A tyrosine, carried on a loop beside a cluster of phenylalanines, was the most distinctive residue of the binding site. The target was the FKBP-type PPIase domain of trigger factor from Francisella tularensis subsp. novicida, and the binder was a helical miniprotein of 92 residues. All structures and binding effects described here were predicted by computation, and none was measured.

Target sequence: DDKVTIDFVGKKDGEAFEGGTANDTDVIIGSGQMIPGFEDGIIGMKKGEQKTITVTFPQDYQNKDLAGAETTFDITVKKIQQAELP

Starting binder: SLNDIIVEIFRAANTKNPEILEKAFLIQEKRLAKLKMKSEDYKEVVLKHLRKMRNMVEKYKKNPKKLKKVYAFIDFFLQLFFPPAAELYRKQ

The two are predicted to dock like this:
């Protein structure tokens, strides 16, 4: 369960959507808590790497503009803190 | 539970009252700090996120245009990072 610090920009139809941009966001890989596809897209990225992933929001998502929508996230990995195995 | 904590933030945010939301963050941060969780690293990450969002509310609560953007960010962020809580809130 690695801790990864990322910047991300969420886009729909090529346009960044309001509220979909964040910097210096910490996530725990392997938590299973995030929207399906988002966490999986980050697995294997290296520090400094930039990648665009595709995330499809659930059809019942509260934000009607994003419900069922195929979006992309431009992700930059800033820092990786690997968990030490005993 | 963590989901109950996040649901209360959703509820407060939807009042569109920055004072209610700021108070809700403070209350729920205290609840989270006392909550026993399997991963203390994950708990610290969540606490950090809650504190960042509360600080955004405090910083911009007197600026309606920027506060509207803060609400949009909080709504999106909670739904992205806490889908079970978002689902629970929607079903109420």
């Amino acid at each position: 369960d690695d801790k990864v610090t990322i910047d991300f920009v969420g886009k729909k139809d090529g346009e960044a959507f309001e509220g979909g941009t964040a910097n210096d966001t910490d996530v725990i890989i392997g938590s299973g808590q995030m929207i399906p596809g988002f966490e999986d897209g980050i697995i294997g990225m290296k520090k400094g790497e930039q990648k665009t992933i595709t995330v499809t929001f659930p059809q019942d998502y509260q934000n009607k503009d994003l419900a069922g929508a195929e979006t992309t996230f431009d992700i930059t990995v800033k820092k990786i803190q690997q968990a030490e195995l005993p | 539970s963590l989901n109950d904590i996040i649901v209360e933030i959703f509820r407060a945010a939807n009042t569109k009252n920055p004072e209610i939301l700021e108070k809700a963050f403070l209350i729920q941060e205290k609840r989270l700090a006392k909550l026993k969780m399997k991963s203390e690293d994950y708990k610290e990450v969540v606490l950090k996120h809650l504190r960042k969002m509360r600080n955004m509310v405090e910083k911009y609560k007197k600026n309606p245009k920027k506060l509207k953007k803060v609400y949009a960010f909080i709504d999106f962020f909670l739904q992205l990072f806490f889908p079970p809580a978002a689902e629970l809130y929607r079903k109420q």

In the starting model, the binder's fourth helix laid F76, L80 and F81 into a hydrophobic hollow lined by target F8, M34, I35, F38, F57 and F73, while binder Q79 rested against the tyrosine, Y61. On the flanks, binder K48 and R90 formed salt bridges with target D26 and D60, respectively. A script chose the substitutions, and each step was compared with the reference, the best design up to that point.

Step 1 changed L to V at position 80 of the binder. Judged against the reference, the variant's predicted hold on the target was neither firmer nor looser. The shorter valine kept the backbone hydrogen bond to target I35 and the packing on I35 and F38, while trading F8 for F57. A smaller aliphatic group was apparently tolerated, but the leucine stayed.

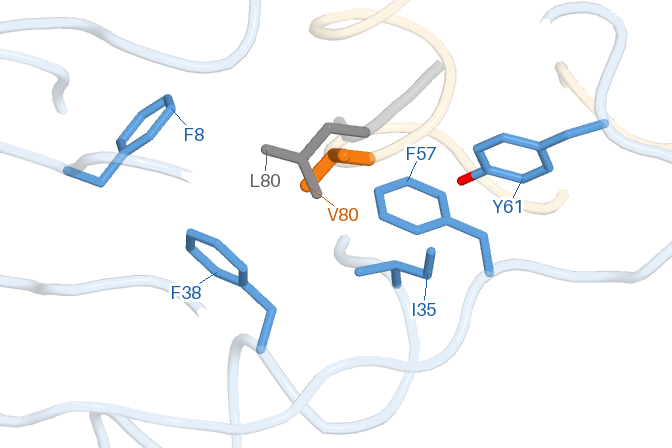
L to V at position 80 near target F8, I35, F38 and F57, with the old side chain gray, the new one orange and target residues blue. Each close-up shows one of several predicted models, with close polar atoms joined by dashes; some don't hold up in repeat predictions, and the text doesn't count them.

Step 2 changed N to H at position 14 and L to Y at position 80. Here the substitutions sharply lowered predicted binding, and no reliable pose emerged. Binder N14 had made no lasting contact, whereas L80 had sat among target F8, I35 and F38. A bulky ring with a hydroxyl probably suited that space poorly, although the two changes were not separated.

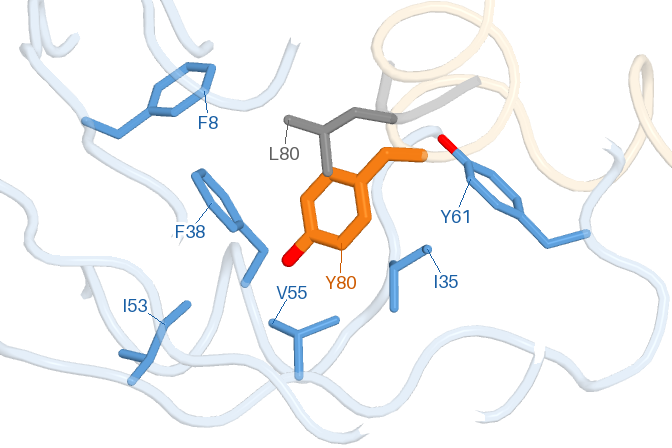
L to Y at position 80, with target F8, I35, F38 and V55.

Step 3 changed F to L at position 76 and F to N at position 81. Following these substitutions, the target was expected to be bound far worse than by the reference. The model could not settle on a placement. Both binder rings had packed on target F8 and its hydrophobic neighbors, and a polar amide at 81 may have been especially costly to bury.

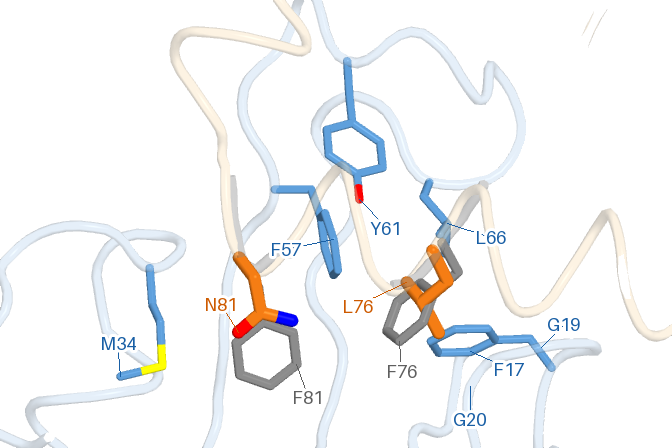
F to L at 76 and F to N at 81, laid onto the earlier pose, with target F17, M34, F57 and Y61.

Step 4 changed F to S at position 10. Against the reference, the variant's modelled hold was looser, and its pose was uncertain. Binder F10, in the first helix, had no steady contact with the target, so the contacts did not explain the loss. The ring may have helped support the binder's own fold.

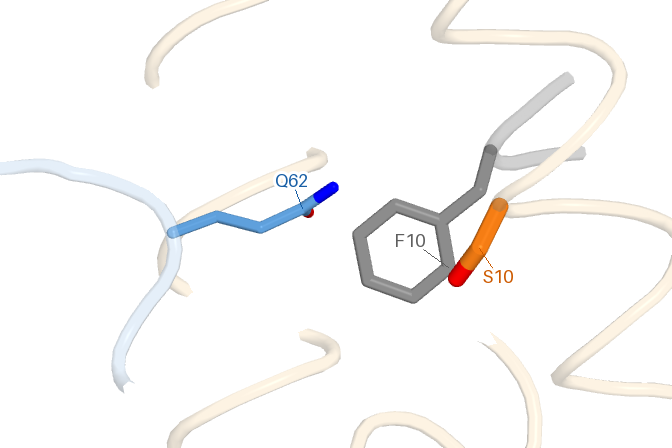
F to S at position 10, with target Q62.

Step 5 changed F to M at position 76. Here the substitution raised predicted binding, and the variant became the reference. Methionine kept target F8, G20 and F73, gave up F17, G19 and F57, and formed a hydrogen bond from its backbone to Y61. Binder Q79 and L80 now reached target F57. A flexible, still hydrophobic side chain seemed to let the neighboring residues settle more closely.

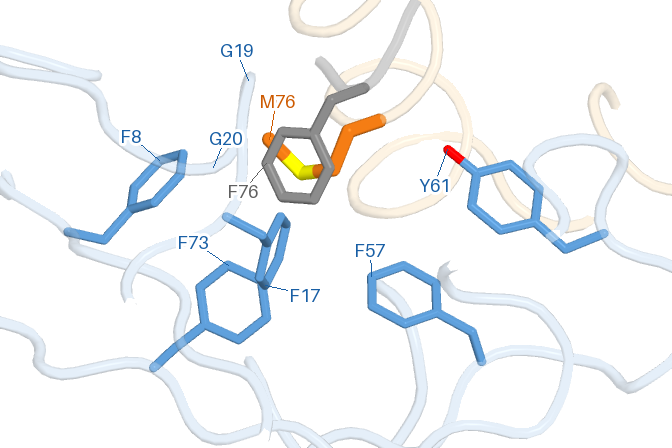
F to M at position 76, with target F8, G20, F57, Y61 and F73.

Step 6 changed L to G at position 80 and R to W at position 90. Afterward, the target was predicted to be bound far worse than by the reference. Glycine lost all of the leucine's packing and its backbone bond to target I35, bonding to Y61 instead. Tryptophan could not replace the salt bridge to target D60. The binder shifted, and either loss could have contributed.

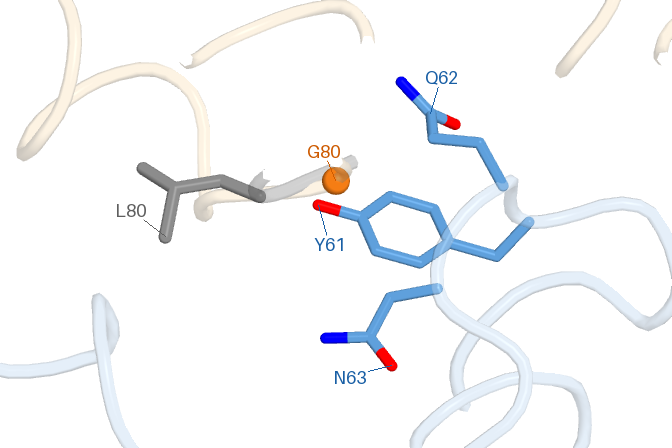
L to G at position 80, the old binder laid onto the new pose, with target Y61, Q62 and N63.

Step 7 changed F to M at position 81. Judged against the reference, the variant's computed hold was firmer, and it became the new reference. Methionine kept target V27 and M34 but no longer touched F8 or F38. Meanwhile binder F77 gained target F8, and M76 gained F17. Removing another rigid ring may have improved the fit of the helix as a whole.

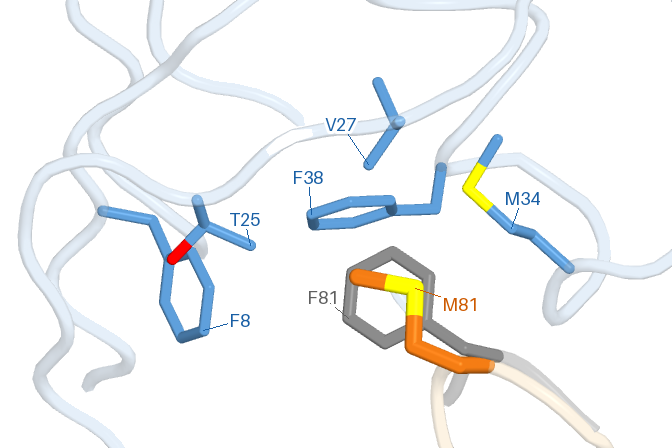
F to M at position 81, with target F8, V27, M34 and F38.

Step 8 changed D to E at position 75 and L to K at position 80. Here predicted binding fell steeply, and no dependable pose was found. Binder D75 had hydrogen-bonded to target Y61 and Q62, an arrangement that a longer side chain might disturb. The likelier cause was the lysine, which brought a charge to a position surrounded by target F8, I35, F38 and F73.

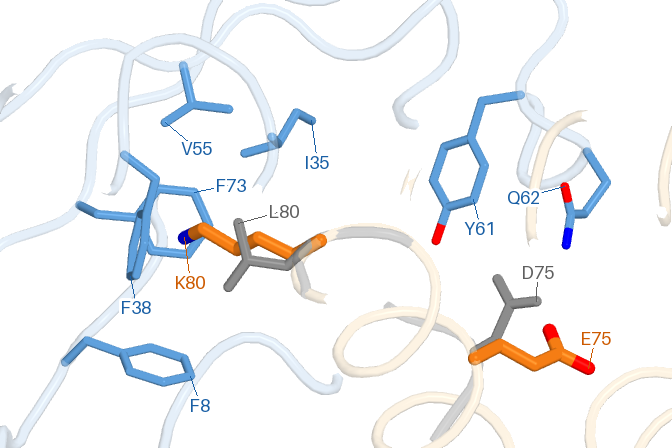
L to K at 80 and D to E at 75, laid onto the earlier pose, with target F8, I35, F38, Y61 and Q62.

Step 9 changed A to L at position 72 and F to R at position 73. With these substitutions, the target was expected to be bound worse than by the reference. Leucine met target E18 much as alanine had. The binder's F73 had lain against target G19 and A22, whereas arginine only grazed G19 and T21. A flat ring may have suited this exposed stretch of loop better than a charged chain.

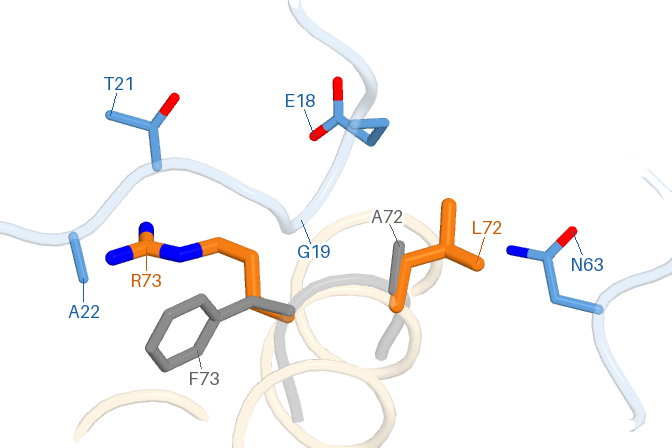
F to R at 73 and A to L at 72, with target E18, G19, T21 and A22.

Step 10 changed Q to P at position 79. Relative to the reference, the variant's predicted hold was looser. Glutamine had packed on target F57, P58 and Y61, while proline kept only Y61. Binder D75 also lost its hydrogen bonds to target Y61 and Q62. In this setting, proline appeared to loosen the helix's engagement with the tyrosine loop.

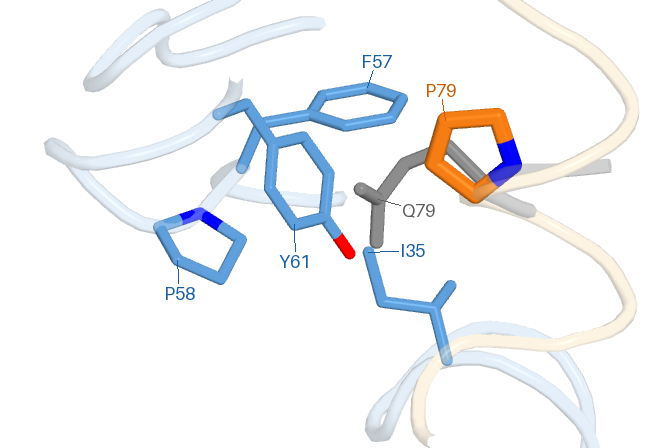
Q to P at position 79, with target F57, P58 and Y61.

Step 11 changed M to F at position 76 and Q to N at position 79. Here the pair lowered modelled binding. The restored ring added target G19, but binder F77 lost target F8 and binder L80 lost target F73. The shorter asparagine reached Y61 but not F57 or P58. The result agreed with step 5, though either substitution could have been responsible.

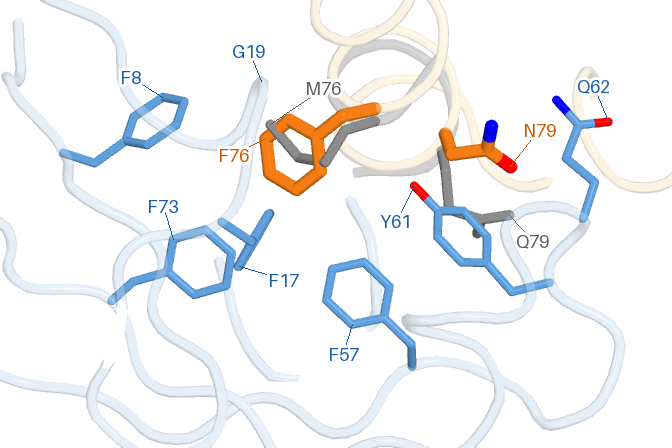
M to F at 76 and Q to N at 79, with target F8, G19, F57, Y61 and F73.

Step 12 changed L to F at position 80. Following this substitution, the target was predicted to be bound far worse than by the reference. Phenylalanine kept the backbone bond and the packing on target I35 and F38, but lost F8 and F73, and binder D75 let go of target Q62. Hydrophobicity alone was evidently insufficient, and the ring was probably the wrong shape to seat fully.

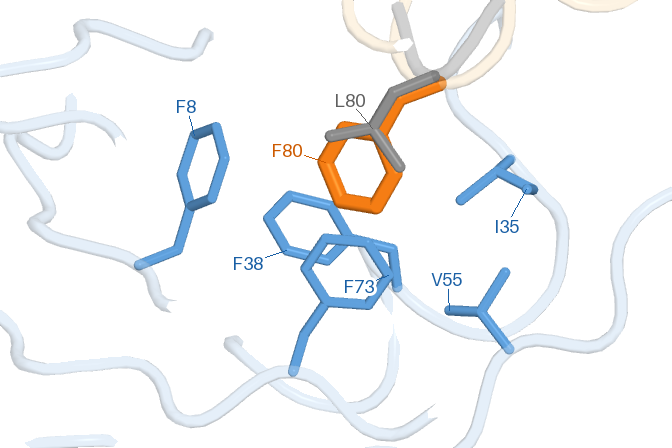
L to F at position 80, with target F8, I35, F38 and F73.

Step 13 changed F to Y at position 73 and M to F at position 76. Judged against the reference, the variant's computed hold was much looser. Tyrosine kept target G19 but lost A22. The ring at 76 added target G19 and L66, yet binder D75 lost its hydrogen bond and packing with target Y61. Broader contact at one position may have come at a neighbor's expense.

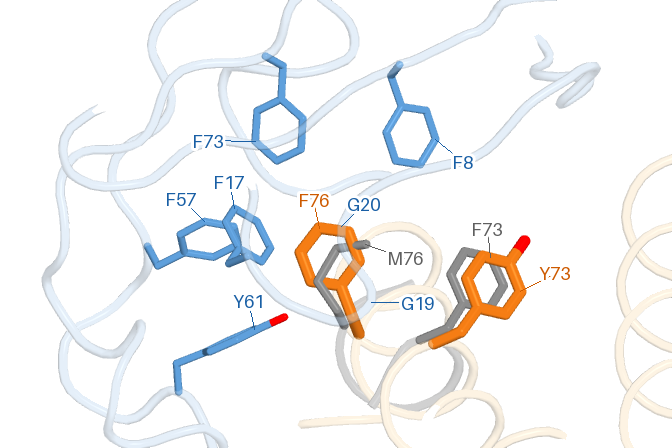
M to F at 76 and F to Y at 73, with target F17, G19, F57 and Y61.

Step 14 changed Q to P at position 79 and P to A at position 83. Here the substitutions raised predicted binding, and both passed into the reference. Proline at 79 packed on target F57 and Y61. Alanine at 83 gave up target M34 but formed a backbone hydrogen bond with Q33, plausibly through the amide hydrogen that proline lacks. Binder F10, N14 and D75 gained target Y61, Q62 and N63, respectively. Since proline at 79 alone had fared worse on the same reference, the gain appeared to depend on the alanine, by itself or in combination.

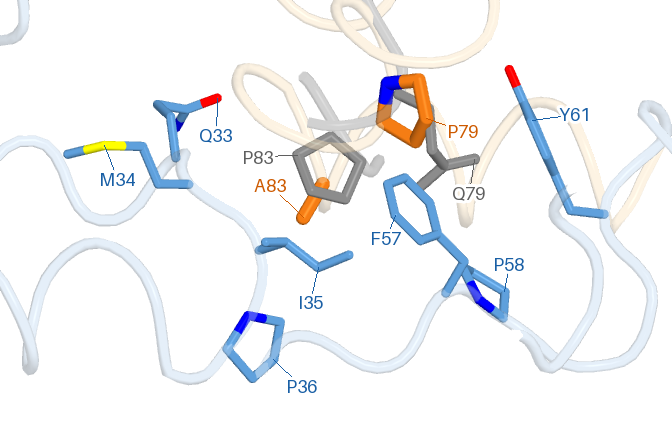
Q to P at 79 and P to A at 83, with target Q33, I35, F57 and Y61.

Step 15 changed F to L at position 82. After this substitution, the target was expected to be bound worse than by the reference. Binder F82, in a loop, had only brushed target Q33, and leucine formed a backbone hydrogen bond there. However, the new contacts of binder F10, N14 and D75 disappeared, suggesting that the ring had helped position other parts of the binder.

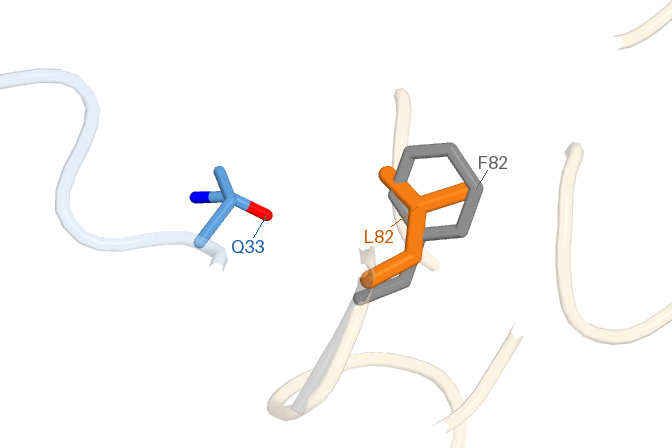
F to L at position 82, with target Q33.

Step 16 changed L to Y at position 2, K to R at position 52 and F to Y at position 73. Against the reference, the variant's predicted hold was firmer, and all three were carried forward. Both tyrosines touched the target only lightly. Lysine had merely skimmed target N23 and T25, whereas arginine hydrogen-bonded to the backbone of N23 and D24. Its guanidinium group, well suited to neighboring carbonyls, offered the clearest explanation, but was never tested alone.

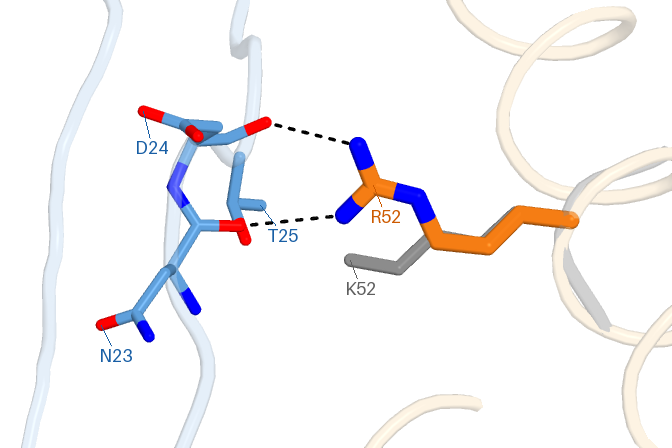
K to R at position 52, with target N23, D24 and T25.

Step 17 changed N to K at position 14 and M to F at position 76. Here modelled binding dropped. Lysine lost the asparagine's contact with target Q62. Phenylalanine added target G19 and a bond from its backbone to Y61, but binder F10 and D75 lost interactions with that tyrosine. The ring again accompanied a decline, although the lysine may have shared the blame.

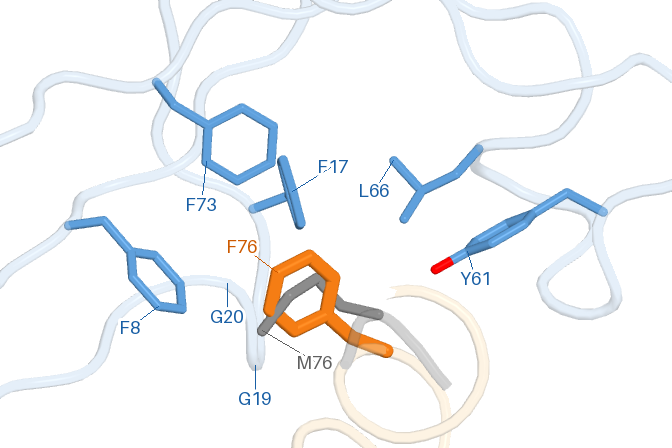
M to F at position 76, with target F8, F17, G19, Y61 and F73.

Step 18 changed P to M at position 79 and P to H at position 84. Following these substitutions, the target was predicted to be bound far worse than by the reference. Methionine kept target Y61 but lost F57, histidine scarcely reached Q33, and binder D75 exchanged its bonds to target Y61 and N63 for one to Q62. The prolines may have shaped the junction between the fourth and fifth helices.

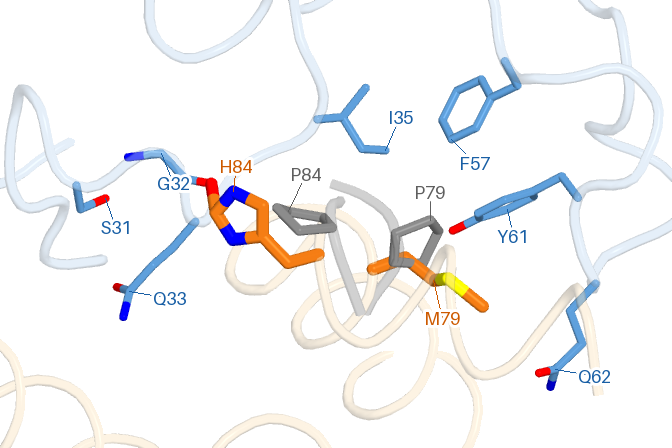
P to M at 79 and P to H at 84, with target Q33, F57, Y61 and Q62.

Step 19 changed K to G at position 69 and M to K at position 76. Judged against the reference, the variant's computed hold was far looser, with no trustworthy pose. Glycine removed the side chain that had met target E18 and may have weakened the helix. Lysine at 76 put a charge where methionine had packed on target F8, F17 and F73, probably the heavier penalty.

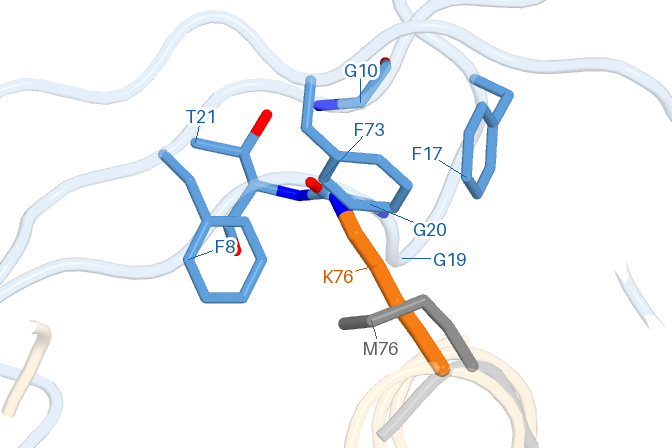
M to K at position 76, laid onto the earlier pose, with target F8, F17, G20 and F73.

The best design overall came from step 16. It carried Y2, R52, Y73, M76, P79, M81 and A83, was predicted to bind far better than the start, and had a confidently modelled interface.

Final binder: SYNDIIVEIFRAANTKNPEILEKAFLIQEKRLAKLKMKSEDYKEVVLKHLRRMRNMVEKYKKNPKKLKKVYAYIDMFLPLMFAPAAELYRKQ

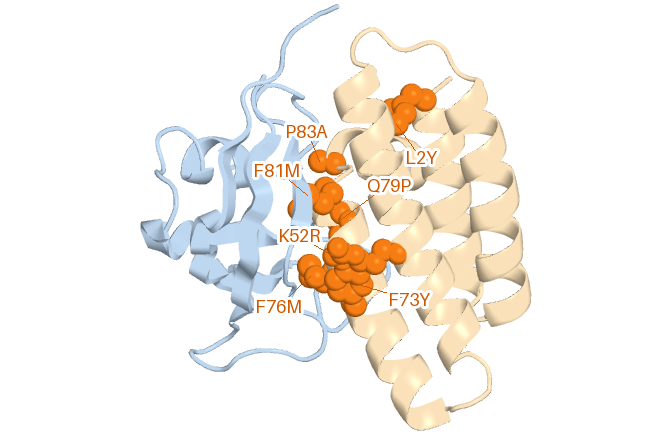
The final complex, with the target pale blue, the binder pale orange and the side chains that differ from the start as orange spheres.

For this target, the predictions favored nonaromatic, hydrophobic side chains in the central hollow. Methionine suited binder position 76, against target F8, F17 and F73, and position 81, against V27 and M34. Position 80 called for leucine or valine, with its backbone bonded to target I35. Rings at these positions did less well, and every variant that put a charge, an amide or glycine there fared far worse, though always alongside a second substitution.

Around the hollow, the predictions favored close contact with the target's Y61 loop through binder F10, N14, D75 and P79, with that proline paired with an alanine at 83 bonded to the backbone of target Q33. The best design's rim also had R52 on the backbone of target N23 and D24, and salt bridges from binder K48 and R90 to target D26 and D60. Replacing binder F10 or F82 was best avoided, even when they made little direct contact, as was enlarging a side chain at the cost of its neighbors' fit.